# Shaping a minibinder for tetratricopeptide repeat protein 1

A lone tyrosine sits on a strand in this binding site, among leucines, methionines and phenylalanines. The target is tetratricopeptide repeat protein 1 from Neoptera, and the binder is a helical, 91-residue miniprotein.

Target sequence: MINRKKSAIDDCSKAIELNKLYVKVYLRRAKLYEDTEKLDESLEDYKKILEMDPANKEAREAQIRLPPKIAERNEKMKNEMLGKLKDLGNMFLKPFGLSTQNFEMNQDPNSGGYSINFKQNPNEPSL

Starting binder: SKKKIKKKVKKAEKKVKELKKKIDKLIEHMSKSGGGPSKKDIKELLRLMLIYGINEEILELMKKLAEKEEPSKKDEYEAKILFDILISLVN

The two are predicted to dock like this:
């Protein structure tokens, strides 16, 4: 199933190379991209469709549907990365009787940057 | 260019090795402490270990991108997350 969709995507890409204004081929590739979790590529193809056919209903609906899916994927990726780092920290701290609960990690809502602070007693207020 | 990319990967590999050496030295120092590891040493160990882990992830992403002609949007977002975390850890 996935190999057939990958081959179909390649065929669509070749057809687009020959005729860059071929709306129906962009539509097919956009659907195949979404079906294979290539959400960014799908959204880009739907944006191309809107350049050629601004009234295209399916492309308009995708502009509403896909951005939240991409944001959810991105948030999941961030949380998985932070989880990997937390697990690594716990592995090194365990022999010393500590865990990442002795540390606070916060994201600055203005800059998007992270801060990490040590608390030897996690129940003790920092203020 | 391929030479530029290979040079960046080698620089990242050297950084990872340097971080490992710093971690090993700190662990040796903490093992020699008579009253057990200090609060300062534990915090520094965690900080260095997290910097090491994020640099390992950056190196793996750089190796992956060296095999591609162009990064995907997903690759770009992964890089953004990794560098945002790294900057926070080194400040």
């Amino acid at each position: 199933m996935i190999n057939r969709k990958k081959s179909a995507i390649d065929d669509c890409s070749k057809a687009i190379e020959l005729n860059k204004l071929y709306v129906k081929v962009y539509l097919r590739r956009a659907k195949l991209y979404e079906d294979t979790e290539k959400l960014d590529e799908s959204l880009e193809d739907y944006k191309k469709i809107l350049e050629m056919d601004p009234a295209n209903k399916e492309a308009r609906e995708a502009q509403i549907r896909l951005p939240p899916k991409i944001a959810e994927r991105n948030e999941k990726m961030k949380n998985e990365m932070l989880g990997k780092l937390k697990d690594l920290g716990n592995m090194f701290l365990k022999p010393f009787g500590l865990s990442t609960q002795n540390f606070e990690m916060n994201q600055d809502p203005n800059s998007g940057g992270y801060s990490i602070n040590f608390k030897q007693n996690p129940n003790e207020p920092s203020l | 260019s391929k030479k530029k990319i290979k040079k960046k990967v080698k620089k990242a590999e050297k950084k990872v090795k340097e971080l490992k050496k710093k971690i090993d030295k700190l662990i040796e120092h903490m093992s020699k402490s008579g009253g057990g590891p200090s609060k300062k040493d534990i915090k520094e160990l965690l900080r260095l270990m997290l910097i090491y882990g994020i640099n390992e992830e950056i190196l793996e992403l750089m190796k992956k991108l060296a095999e591609k002609e162009e990064p995907s949007k997903k690759d770009e977002y992964e890089a953004k997350i990794l560098f945002d975390i790294l900057i926070s850890l080194v400040n």

All structures and outcomes here are predictions, with no affinity measurements behind them. Each design modifies the template, meaning the best binder so far. Substituted residues always belong to the binder.

## Glycine in place of Lys39, leucine in place of Ile42

Q: In helix 2, Lys39 grazes target Gln120 and Ile42 rests on target Leu98. How do glycine and leucine fare?

A: The pair is expected to hurt, so the template stands. No reliable pose emerges; glycine may loosen the helix, but either substitution could be responsible.

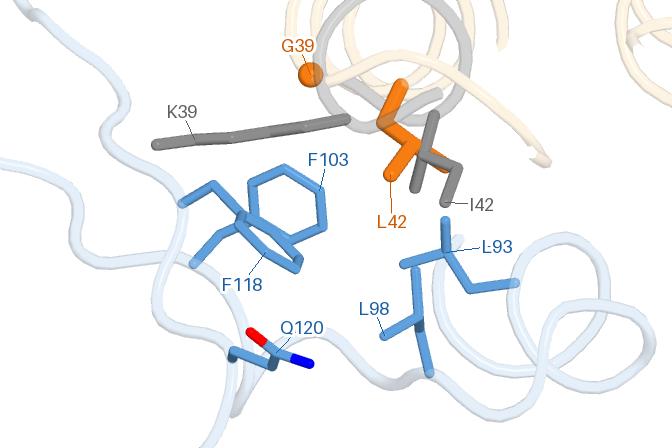
Leucine in place of Ile42 and glycine in place of Lys39 (old gray, new orange), with target Leu98 and Gln120 (blue). In every panel, a dashed line is a polar contact in that particular model; the text counts only contacts that most of the models share.

## Alanine in place of Leu82

Q: Binder Leu82, in helix 3, touches target Met81. What does shrinking it to alanine do?

A: Predicted affinity rises, and this becomes the template. Alanine still reaches Met81, binder Lys73 gains a backbone hydrogen bond to target Glu41, and binder Met30 leaves target Phe96. Less bulk may let the helix settle differently.

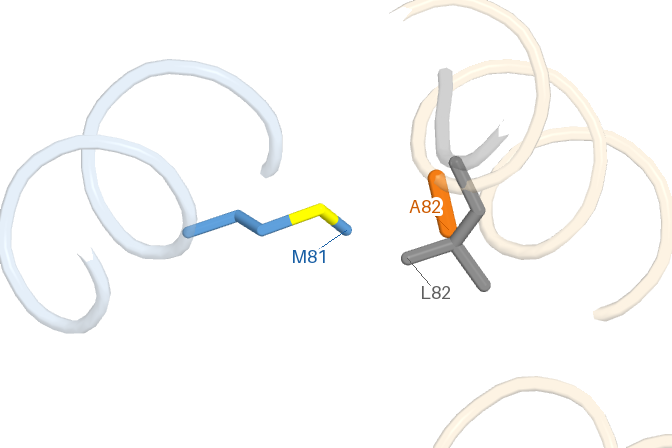
Alanine in place of Leu82, beside target Met81.

## Isoleucine in place of Leu46, proline in place of Ile85

Q: Leu46 (helix 2) meets target Phe92, Leu93, Phe96 and Phe118; Ile85 (helix 3) meets target Met81, Leu82, Leu85 and Tyr114. What follows with isoleucine and proline?

A: The design is computed to be strongly unfavorable and is dropped. Its placement is uncertain, plausibly because proline disrupts helical hydrogen bonding.

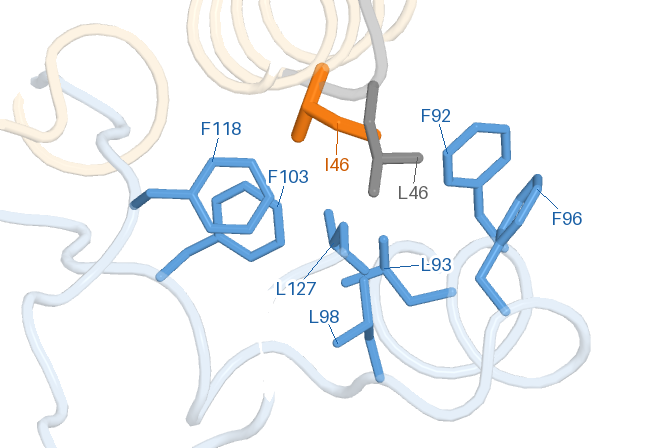
Isoleucine in place of Leu46, overlaid on the template's pose, with target Phe92 and Phe96.

## Aspartate in place of Glu78

Q: Glu78, in helix 3, lies against target Met77. What if it is one carbon shorter?

A: Predicted affinity falls sharply, leaving no dependable pose, so glutamate stays. With charge unchanged, aspartate's shorter reach or lower helix propensity may be the cause.

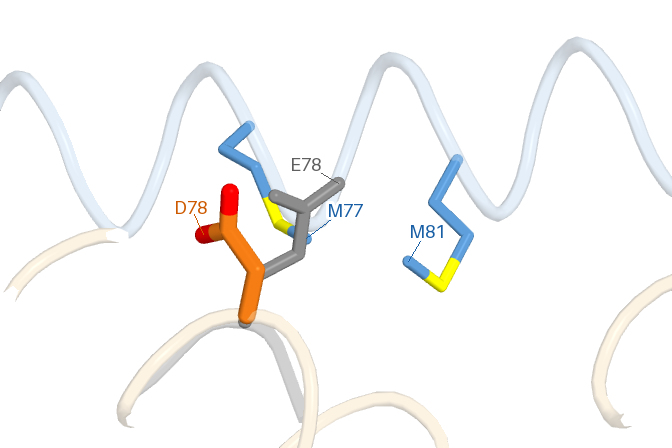
Aspartate in place of Glu78, with target Met77 and Met81.

## Leucine in place of Tyr77, lysine in place of Ile85

Q: In helix 3, Tyr77 contacts target Asn74 and Met77, while Ile85 occupies its hydrophobic patch. How do leucine and lysine compare?

A: They are far inferior by the score and are discarded. No trustworthy arrangement appears; burying lysine's charge is a likely cost, though losing the ring could contribute.

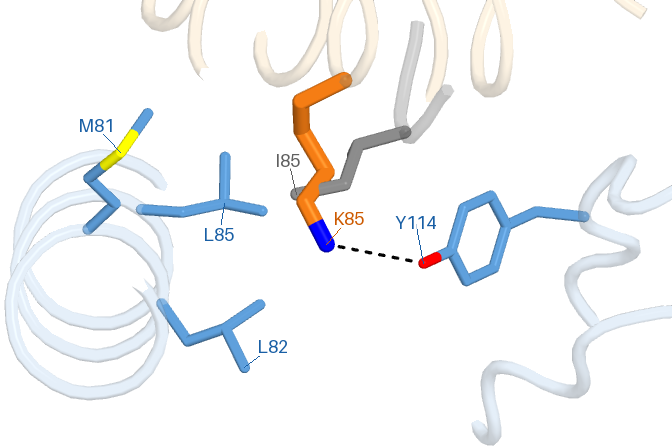
Lysine in place of Ile85, with target Met81, Leu82, Leu85 and Tyr114.

## Alanine in place of Lys43 and Lys74, glutamine in place of Ile54

Q: In helix 2, Lys43 touches target Phe118 and Leu127, and Ile54 touches target Leu85. In helix 3, Lys74 meets target Arg73 and Met77. What does replacing all three do?

A: Predicted affinity holds level, and the template stays. Both alanines make less contact and binder Leu46 loses target Leu93, but Gln54 adds a hydrogen bond to target Leu85's backbone, perhaps compensating.

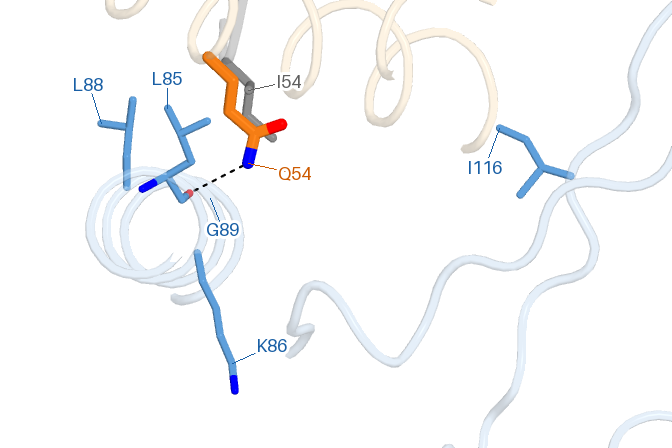
Glutamine in place of Ile54, near target Leu85.

## Phenylalanine in place of Tyr77

Q: Tyr77 leans on target Asn74 and Met77. Does its hydroxyl matter?

A: Removing it is computed to be neutral, and tyrosine stays. Phenylalanine keeps both contacts, suggesting that the ring does the work.

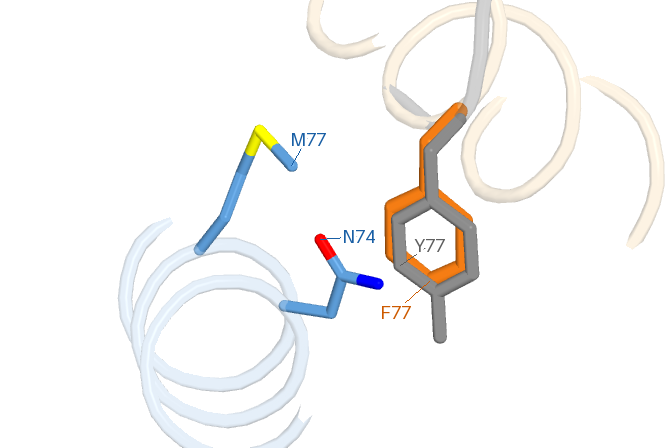
Phenylalanine in place of Tyr77, with target Asn74 and Met77.

## Leucine in place of Glu57, lysine in place of Ile85

Q: Glu57, in helix 2, touches target Leu88, and Ile85 sits amid target Met81, Leu82, Leu85 and Tyr114. What do leucine and lysine bring?

A: They are expected to hurt greatly and are set aside. The pose is unresolved. Lys85 recurs in another steep loss, casting suspicion on its charge.

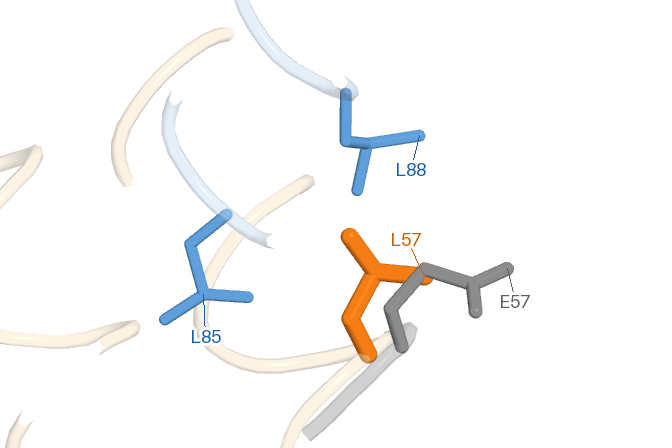
Leucine in place of Glu57, overlaid on the template's pose, with target Leu85 and Leu88.

## Glutamate in place of Leu50, tryptophan in place of Glu78

Q: Leu50, in helix 2, contacts target Gly89, Phe92, Leu93 and Phe103; Glu78 contacts target Met77. How are glutamate and tryptophan received?

A: Predicted affinity falls steeply, and neither is kept. No convincing complex forms in the prediction. Charge among oily side chains is probably costly, and tryptophan's bulk may also interfere.

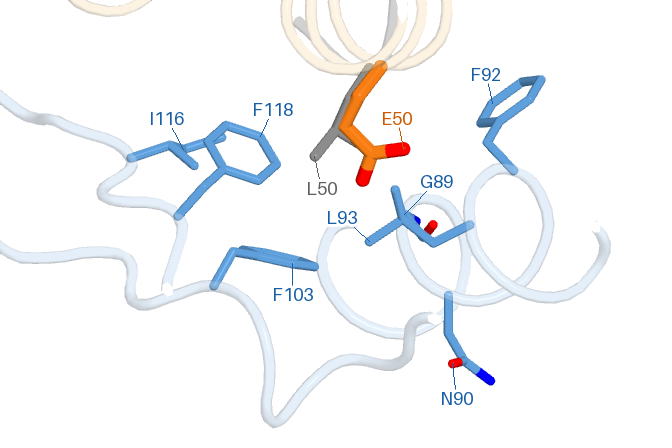
Glutamate in place of Leu50, with target Phe92, Leu93 and Phe103.

## Valine in place of Gly53, aspartate in place of Ser88

Q: Gly53 (helix 2) scarcely reaches target Leu88. Ser88 (helix 3) touches target Gly113 and Tyr114, hydrogen-bonding to the latter's backbone. What do valine and aspartate change?

A: The pair is computed to be favorable and joins the template. Val53 contacts target Leu88 and Phe92, while Asp88 touches Tyr114 without the hydrogen bond. Valine may fill a gap, though its effect is not isolated.

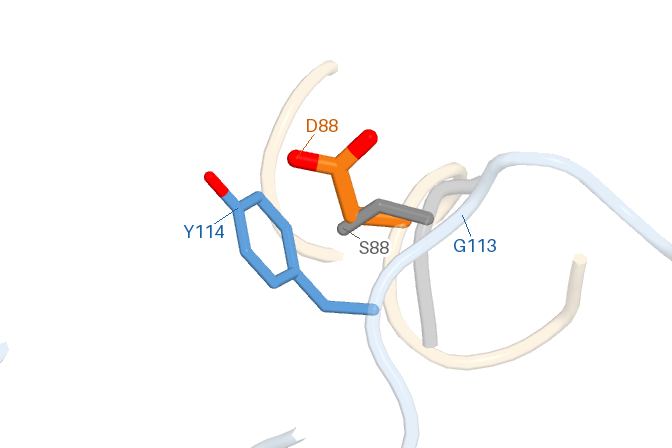
Aspartate in place of Ser88, with target Gly113 and Tyr114.

## Isoleucine in place of Leu46, serine in place of Asn55, tyrosine in place of Glu57

Q: Along helix 2, Leu46 meets target Phe92, Leu93 and Phe96, Asn55 has no consistent partner, and Glu57 meets target Leu85 and Leu88. How does this trio of substitutions fare?

A: It is superior by the score and carried forward. Ile46 contacts target Phe96, Leu98 and Phe118, Ser55 remains unengaged, and binder Arg47 gains target Phe103. Tyr57 keeps both leucines and may suit them better than a charged residue, though the credit cannot be divided.

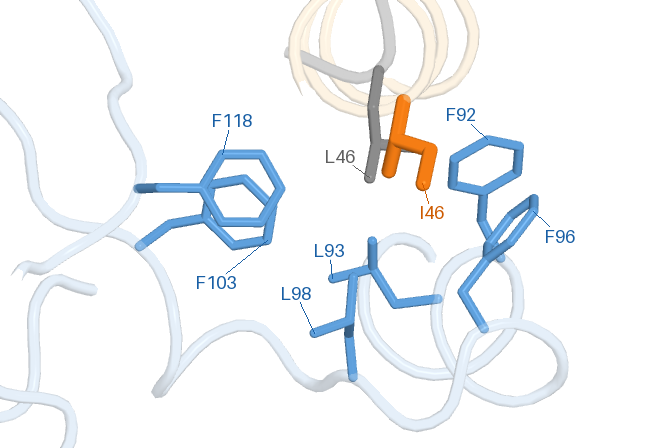
Isoleucine in place of Leu46, with target Phe96, Leu98 and Phe118.

## Histidine in place of Tyr57, asparagine in place of Asp88

Q: Tyr57 covers target Leu85 and Leu88, and Asp88 touches target Tyr114. What about histidine and asparagine?

A: Predicted affinity barely moves, so the template remains. His57 loses Leu85 while Asn88 forms a backbone-to-backbone hydrogen bond with Tyr114, possibly an even trade.

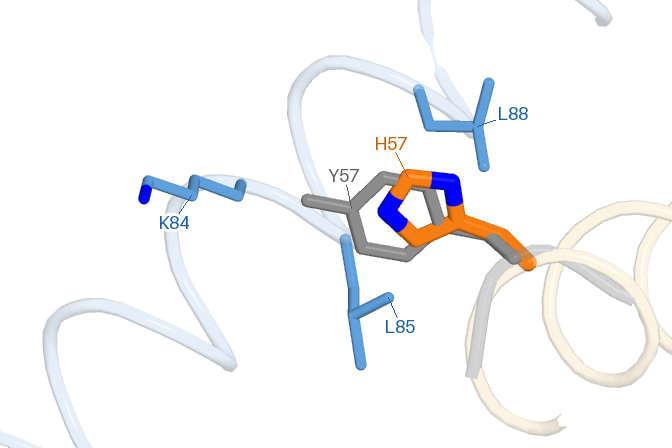
Histidine in place of Tyr57, with target Leu85 and Leu88.

## Phenylalanine in place of Tyr57

Q: Against target Leu85 and Leu88, how does phenylalanine compare with Tyr57?

A: They are about equal by the score, and tyrosine stays. Both contacts persist and binder Ile46 gains target Leu127; the hydroxyl seems dispensable.

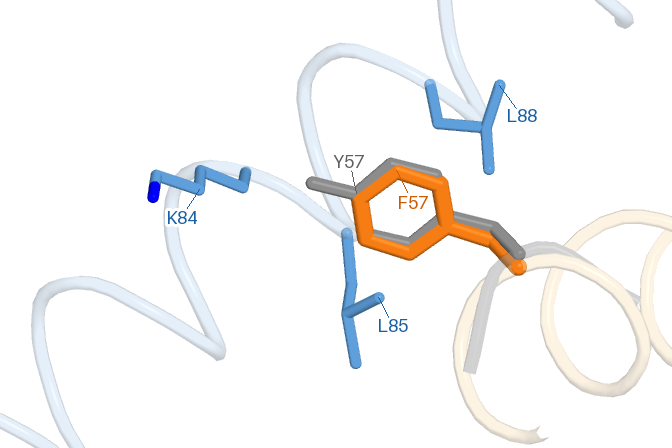
Phenylalanine in place of Tyr57, with target Leu85 and Leu88.

## Glutamine in place of Asp88

Q: Asp88 rests on target Tyr114. What does a longer, uncharged side chain do?

A: It is expected to make little difference and is not adopted. Glutamine keeps the contact, so negative charge appears unnecessary.

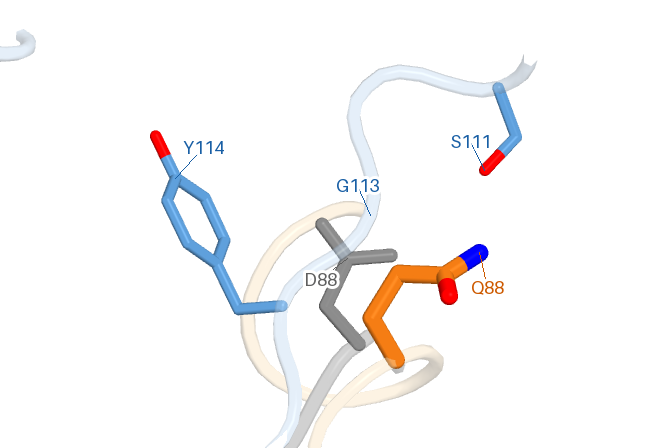
Glutamine in place of Asp88, with target Gly113 and Tyr114.

## Isoleucine in place of Lys43, alanine in place of Lys74

Q: Lys43 touches target Phe118; Lys74 touches target Arg73 and Met77. What happens when both become nonpolar?

A: The substitutions are expected to help and enter the template. Ile43 spans target Phe103 and Phe118, while Ala74 keeps only Arg73. Binder Ile46, Leu50 and Ile85 gain target Phe103, Ile116 and Tyr114, respectively; binder Ile46, Leu61 and Ile85 lose target Leu98, Met81 and Leu82. Better hydrophobic coverage of the strands may explain the pair's effect.

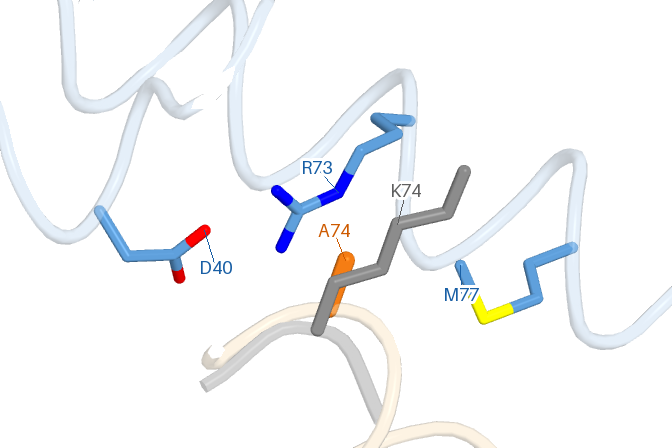
Alanine in place of Lys74, with target Arg73 and Met77.

## Tryptophan in place of Tyr77, lysine in place of Glu78

Q: Both residues touch target Met77, and Tyr77 also meets target Asn74. What do a larger ring and a reversed charge do?

A: Together they are computed to be neutral, leaving the template unchanged. Trp77 adds target Lys78, while the binder's new lysine only brushes target Met81. Binder Ile46 regains target Leu98 and binder Ile81 loses target Met81, so gains and losses may cancel.

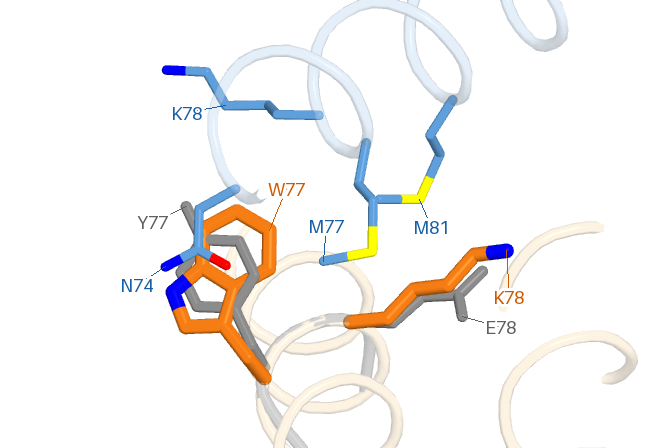
Tryptophan in place of Tyr77 and lysine in place of Glu78, with target Asn74, Met77, Lys78 and Met81.

## What the target wants

The best design carries Ile43, Ile46, Val53, Ser55, Tyr57, Ala74, Ala82 and Asp88. Its predicted affinity is far above the starting binder's, and its interface is modelled with confidence.

Final binder: SKKKIKKKVKKAEKKVKELKKKIDKLIEHMSKSGGGPSKKDIIELIRLMLIYVISEYILELMKKLAEKEEPSKADEYEAKIAFDILIDLVN

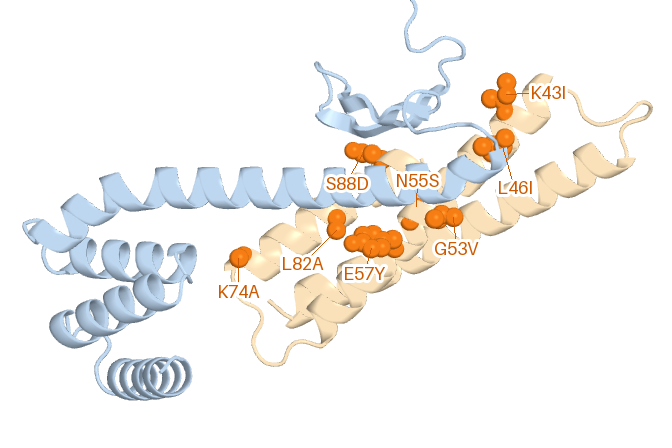
The final complex, with the target pale blue, the binder pale orange and substituted side chains as orange spheres.

On binder helix 2, the predictions favor a hydrophobic face. Ile43, Ile46 and Leu50 cover the target's phenylalanines, while Val53 and an aromatic ring at 57 meet target Leu88. These preferences come mostly from combined substitutions.

On helix 3, they favor a ring at 77 and glutamate at 78 against target Met77, a small alanine at 82 against target Met81, and isoleucine at 85 against target Leu85 and Tyr114. Binder position 88 accepts several polar side chains beside that tyrosine.

The predictions argue against aspartate at binder position 78 and, on evidence from paired substitutions only, against lysine or proline at 85, glutamate at 50, and glycine at 39 combined with leucine at 42.